Our target is the RNA-binding protein Hfq from Alphaproteobacteria.

Here is its sequence: MTDTTPSNAPSPHAVQDVFLCHLRRSAEAVTIFLVNGVKLQGTVSSFDRNTILLKRDGHVQLVYKSAISTIMPSTPMPRDMVEGLEEYPAAGDF

And here is the starting minibinder, 86 residues long: SLQERVEDYEDLVAFIKLAVKKAPPEVRAEGRAKVQALKDHVKAGDLGPKFRKAARKMQAFMKKNEKKFKKKQLIVAEAAAEFLLQ

Predicted starting complex, target first:
């Protein structure tokens, strides 16, 4: 074993990015729970590394990811997507 | 930072690589070549227009061959490619 200490798990941002890309593409409703107990509802319009643009009824809110506890889609994630995200890429070469 | 973006992009490309690895042989050779192009750009820290062109080629390849990919890998790989192009 060539013991560099590689991570077998994707970075936290990779899973988050795939998840958010799906929500933006599907335009499904989500509930965002903030760490202060506030709930926000809408669709993911756009996002970057630090923020999410949440759209509801023609209005938009800029939500800072650091303020978020949980993002809950209104419909279950597709089973194939959940399973795909659970199959982390193996460390090392192809 | 650029280093953080490179690391994030490496992991996203790894999801695409996994989809190609799990795909049937008739698409695997071309898929591996396209994955290698993405990896080469990311390793060089080149996340600009040439990288984005390679990412679009990968996206088109997956769409053209979508029925040949396993569905759970394809859905994640397509989302990863979309992020790389944002």

Every structure and binding effect I describe is computed, not measured.

The first design makes two edits in the binder's first helix, A to I at position 14 and F to L at position 15. The alanine rests against target P89, and the phenylalanine against target P10, A14, L85 and P89. Introducing the pair lowers predicted affinity, so the start remains our working design. No reliable bound arrangement emerges, and we can't tell which edit is responsible.

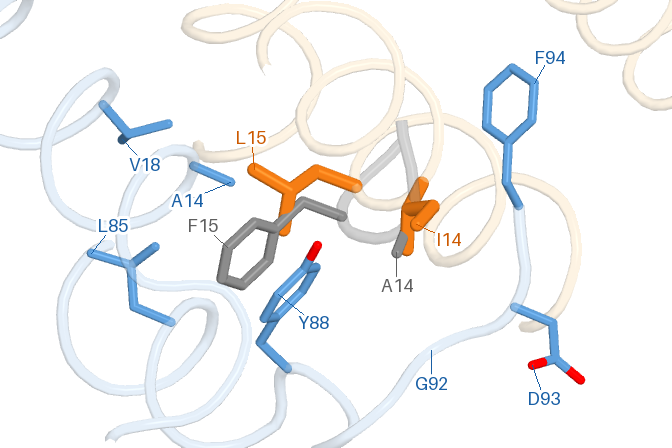
Binder edits A to I at 14 and F to L at 15 near target A14, L85 and Y88, with old side chains gray, new ones orange and target residues blue. The close-ups each come from a single predicted structure, whose polar contacts are dashed; the discussion ignores those that don't recur across predictions.

Next come L to Y at position 12 and P to A at position 24. The leucine touches target A14, while the proline sits in a loop without lasting target contact. The flag here is a predicted loss of affinity, and we keep neither edit. The binder's placement becomes uncertain. Tyrosine may be too bulky here, though the loop edit could also matter.

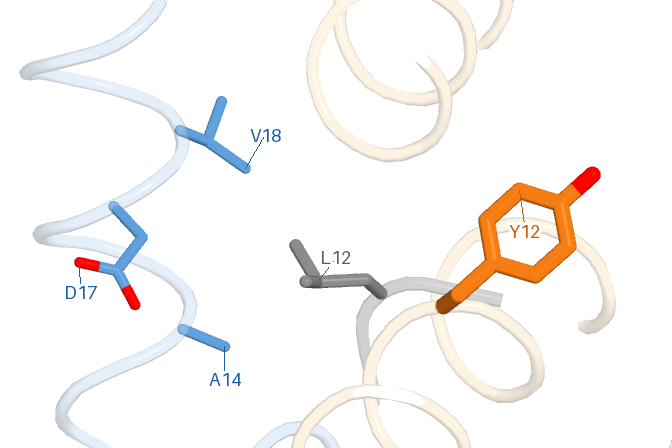
L to Y at binder position 12, beside target A14, D17 and V18.

Now take F to T at position 15 alone, replacing the ring that meets target P10, A14, L85 and P89. For the modelled complex, this is a strongly affinity-reducing change, and we leave it behind. There is no dependable structure to inspect, but in these surroundings a small, branched threonine probably can't replace the ring's packing.

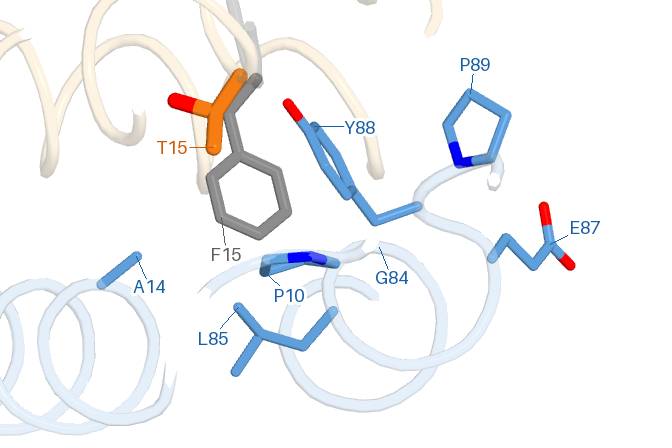
F to T at binder position 15, among target P10, A14, L85 and P89.

Then we have D to N at position 11. The aspartate hydrogen-bonds to target S11, including its backbone, and lies against target A14. Introducing asparagine keeps predicted affinity about level, so the working design stands. Asparagine still touches target S11 but makes no hydrogen bond, suggesting that those bonds and the negative charge bring little net benefit.

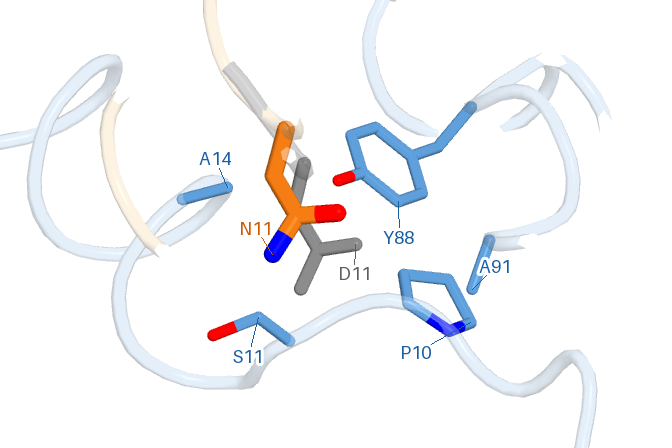
D to N at binder position 11, with target S11, A14 and Y88.

Over in the fourth helix, consider V to Y at position 76. The valine nestles among target V18, M81, G84 and L85. This one is flagged for weaker predicted binding, and we set it aside. The complex can't be modelled with confidence; plausibly, a space that suits valine is too tight for tyrosine.

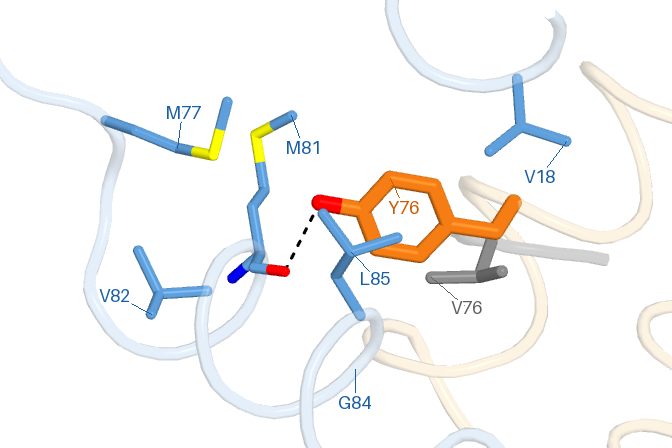
V to Y at binder position 76, facing target V18, M81, G84 and L85.

One turn away is K to L at position 72. The lysine lies along target D80, E83 and E87, forming a salt bridge with E87. For the binder on its target, this edit is predicted to reduce affinity sharply, so lysine stays. No clear binding arrangement remains. The likely problem is that leucine offers an acidic patch nothing to balance its charge.

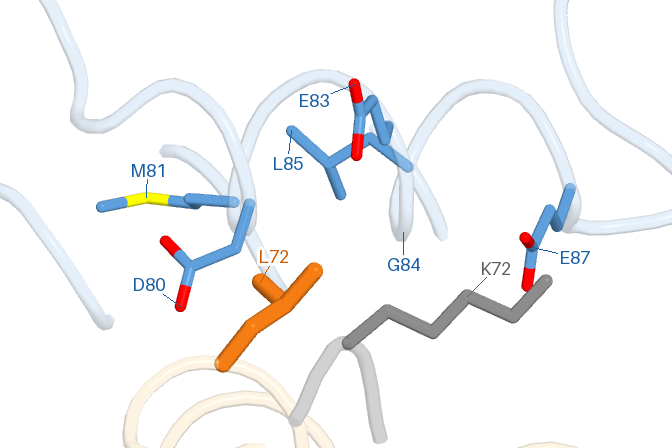
K to L at binder position 72, near target D80, E83 and E87.

What about A to L at position 79, where the alanine touches target V18? Introducing leucine raises predicted affinity, and this becomes the working design. The new side chain reaches target V18, C21, H22 and M81. Some packing elsewhere is lost, including that of binder V76 with target M81, but filling this largely nonpolar hollow seems to outweigh it.

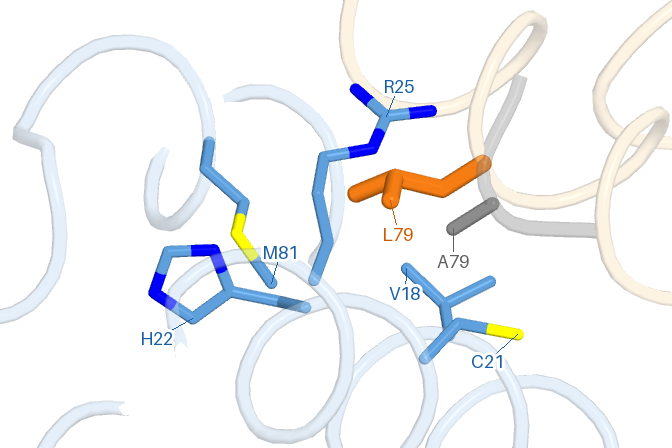
A to L at binder position 79, with target V18, C21, H22 and M81.

Back on the first helix, we have L to F at position 12, the leucine that meets target A14. The prediction flags an affinity loss, so we retain leucine. The ring finds no stable contact, and binder F15 loses its hold on target L85. Taken with the earlier tyrosine, this suggests that aromatic rings fit poorly here.

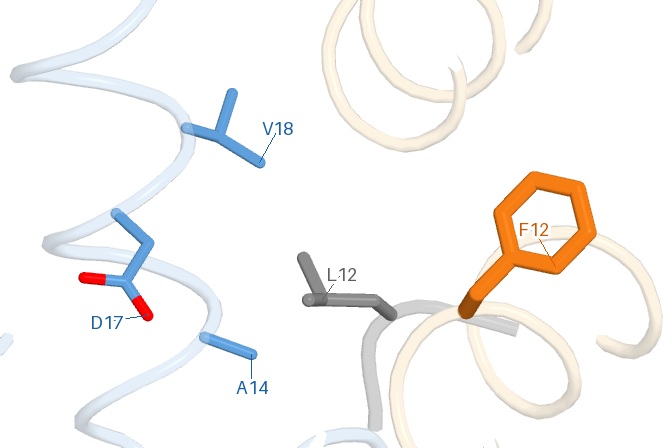
L to F at binder position 12, beside target A14, D17 and V18.

The next edit is D to G at position 11. In the current working design, the aspartate hydrogen-bonds to target S11 and Y88 and leans on Y88. For the computed complex, this is an affinity-enhancing change, and we carry it forward. Glycine only grazes target A14. Elsewhere, binder F15 gains target V15 and binder K17 gains target F94, while binder K22 loses a salt bridge to target E87. Since asparagine made little difference, the benefit may come from making room more than from removing charge.

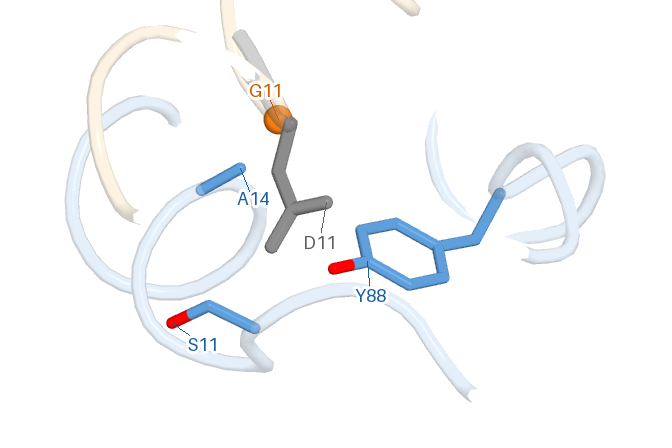
D to G at binder position 11, near target S11, A14 and Y88.

Next door is E to K at position 10, where the glutamate has no consistent partner on the target. Introducing lysine strengthens predicted binding, and it joins the working design. It settles against target F94, while binder K17 stops packing there and binder A14 and F15 let go of target P89. A positive charge may suit this end of the target, which carries the acidic D93, although the lysine forms no salt bridge.

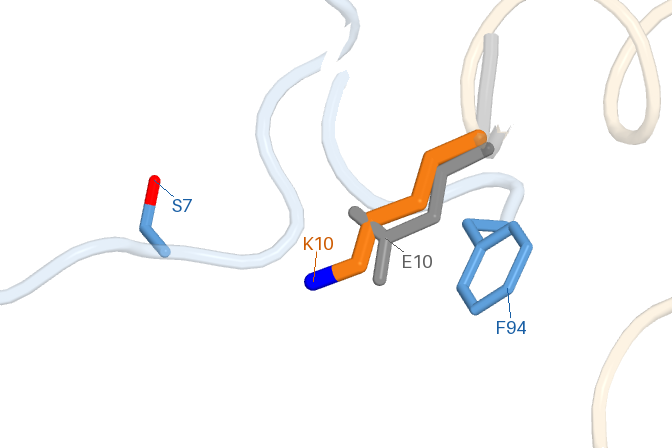
E to K at binder position 10, with target S7 and F94.

Now consider K to A at position 17. This lysine hydrogen-bonds to the backbone of target D93 and F94. The flag this time is little change in predicted affinity, and the working design keeps its lysine. Alanine just brushes target D93, but binder K21 forms a salt bridge with that residue, and binder A14 and F15 regain target P89. Those gains may offset the missing bonds.

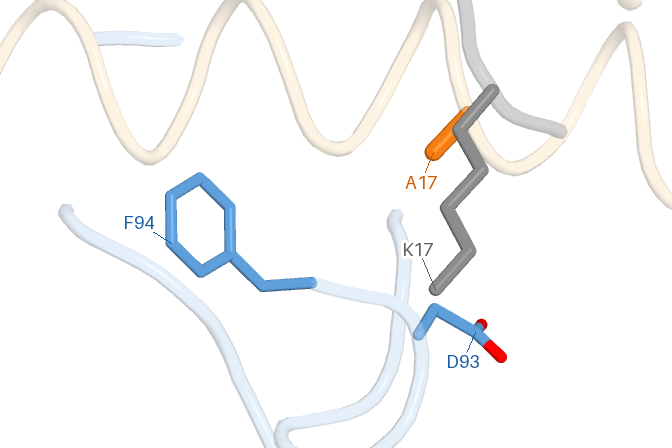
K to A at binder position 17, beside target D93 and F94.

Here is a design combining F to S at position 15 with F to L at position 83. The first ring currently touches target A14, V18, L85 and Y88, and the second touches target D17 and F47. For the modelled complex, the pair is affinity-enhancing, and both edits go forward. Serine sits against target Y88 and P89, while leucine keeps the old ring's partners and adds target V18 and C21. The backbone of binder G11 now hydrogen-bonds to target Y88, and binder A14 and L18 meet target P89, though some other contacts disappear.

Remember that threonine at 15 fared very badly in the starting design. With G11 and K10 present, the target's tail may settle differently and depend less on that ring. Or the leucine at 83 may cover the serine's cost. We can't credit either edit alone.

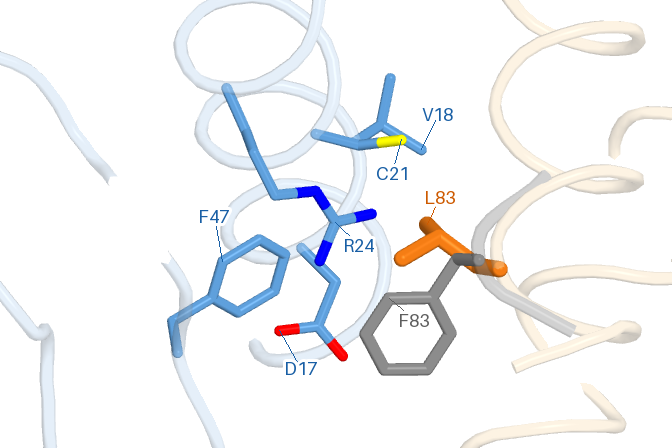
F to L at binder position 83, among target D17, V18, C21 and F47.

Next is L to A at position 79, where the leucine contacts target V18, C21, H22 and M81. Putting alanine back greatly lowers predicted affinity, so leucine stays. Alanine reaches only target C21, which supports the idea that this hollow needs filling.

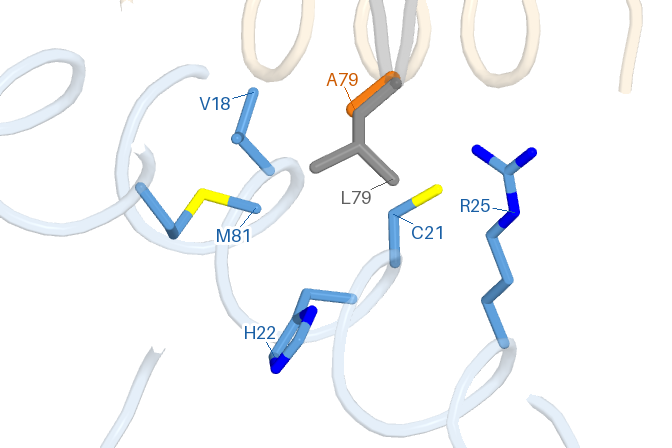
L to A at binder position 79, facing target V18, C21, H22 and M81.

Then comes I to V at position 75, whose isoleucine rests on target D80 and M81. The prediction flags essentially no change in affinity, and we stay with isoleucine. Valine holds the same partners, so the extra carbon probably contributes little.

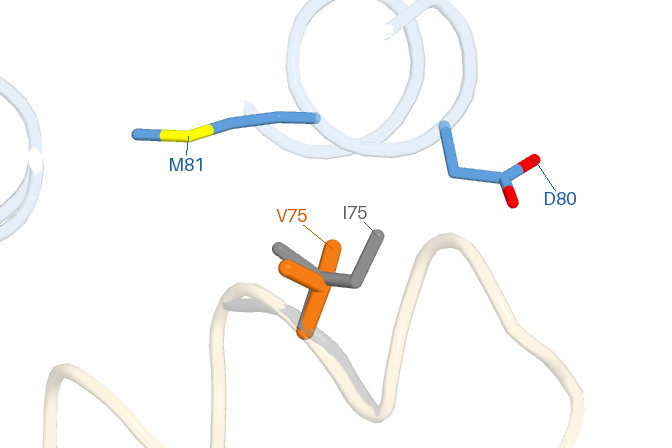
I to V at binder position 75, against target D80 and M81.

Now take L to F at position 79, again replacing the leucine among target V18, C21, H22 and M81. For the computed complex, this is a strongly affinity-reducing change, and we drop it. The ring keeps all those neighbors and adds target R25, so the contacts alone don't explain the loss. Perhaps a broad, rigid ring fits the hollow awkwardly.

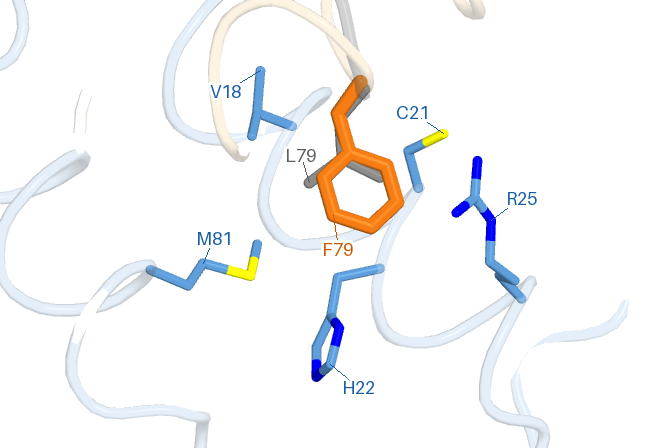
L to F at binder position 79, with target V18, C21, H22, R25 and M81.

Another design pairs E to K at position 66 with Q to H at position 73. The glutamate, in the third helix, has no persistent target contact, and the glutamine hydrogen-bonds to target E87. Introducing both weakens predicted binding, and neither is kept. Histidine preserves the bond to E87, and binder D8 gains one to target S11. These contacts don't account for the decline or tell us which edit causes it.

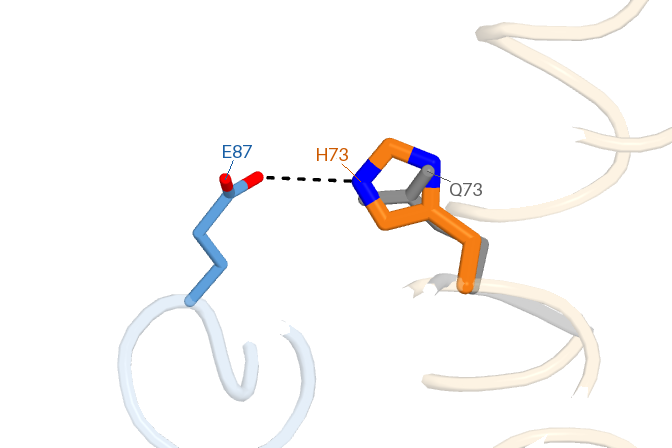
Q to H at binder position 73, beside target E87.

And what about L to Q at position 79, where leucine meets target V18, C21, H22 and M81? The flag is a predicted affinity loss, leaving the working design unchanged. Glutamine touches the same residues plus target R25, which binder E82 now packs against too. It costs less than alanine or phenylalanine, perhaps because its size is suitable even though its polar amide is unfavorable to bury.

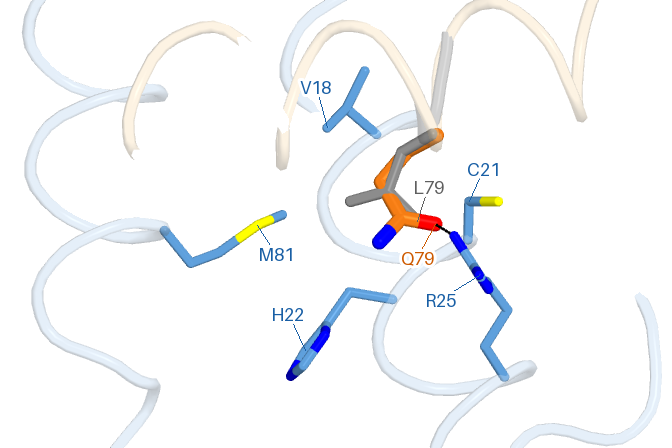
L to Q at binder position 79, near target V18, C21, H22, R25 and M81.

So the best design overall carries E to K at position 10, D to G at 11, F to S at 15, A to L at 79 and F to L at 83. It is predicted to bind far better than the start, with a confidently modelled interface.

Here is its sequence: SLQERVEDYKGLVASIKLAVKKAPPEVRAEGRAKVQALKDHVKAGDLGPKFRKAARKMQAFMKKNEKKFKKKQLIVAELAAELLLQ

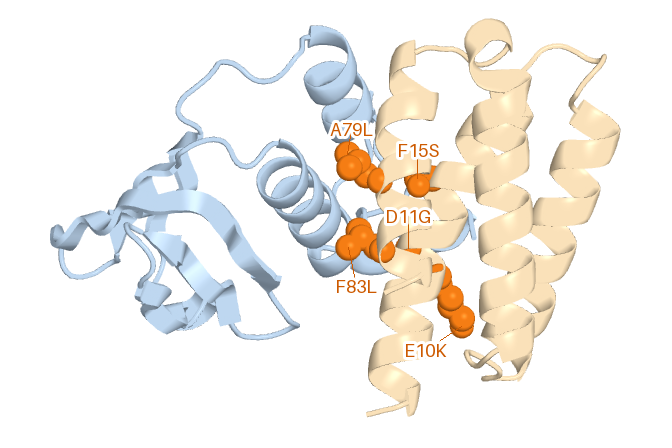
The whole final complex, with the target pale blue, the binder pale orange and side chains that differ from the start as orange spheres.

What does this target want from a binder? Along the fourth helix, the predictions favor aliphatic side chains of well-matched size. Leucine at 79 is the clearest case, beating smaller, aromatic and polar alternatives against target V18, C21, H22 and M81. Around it, valine is preferred to tyrosine at 76, and either isoleucine or valine serves at 75. Lysine is strongly favored over leucine at 72, facing target D80, E83 and E87. The model also has salt bridges from binder E82 to target R24 and R25, and from binder E4 and D8 to target R49, though no edit tests them.

Along the first helix, the predictions favor accommodating the target's tail from Y88 to F94, with lysine at 10 and glycine at 11, while leucine at 12 rests on target A14. Serine at 15 and leucine at 83 are supported only as a pair, in that setting. The things to avoid are aromatic rings at 12, 76 and 79, a nonpolar replacement for the charge at 72, and assuming that the ring at 15 can go regardless of what surrounds it.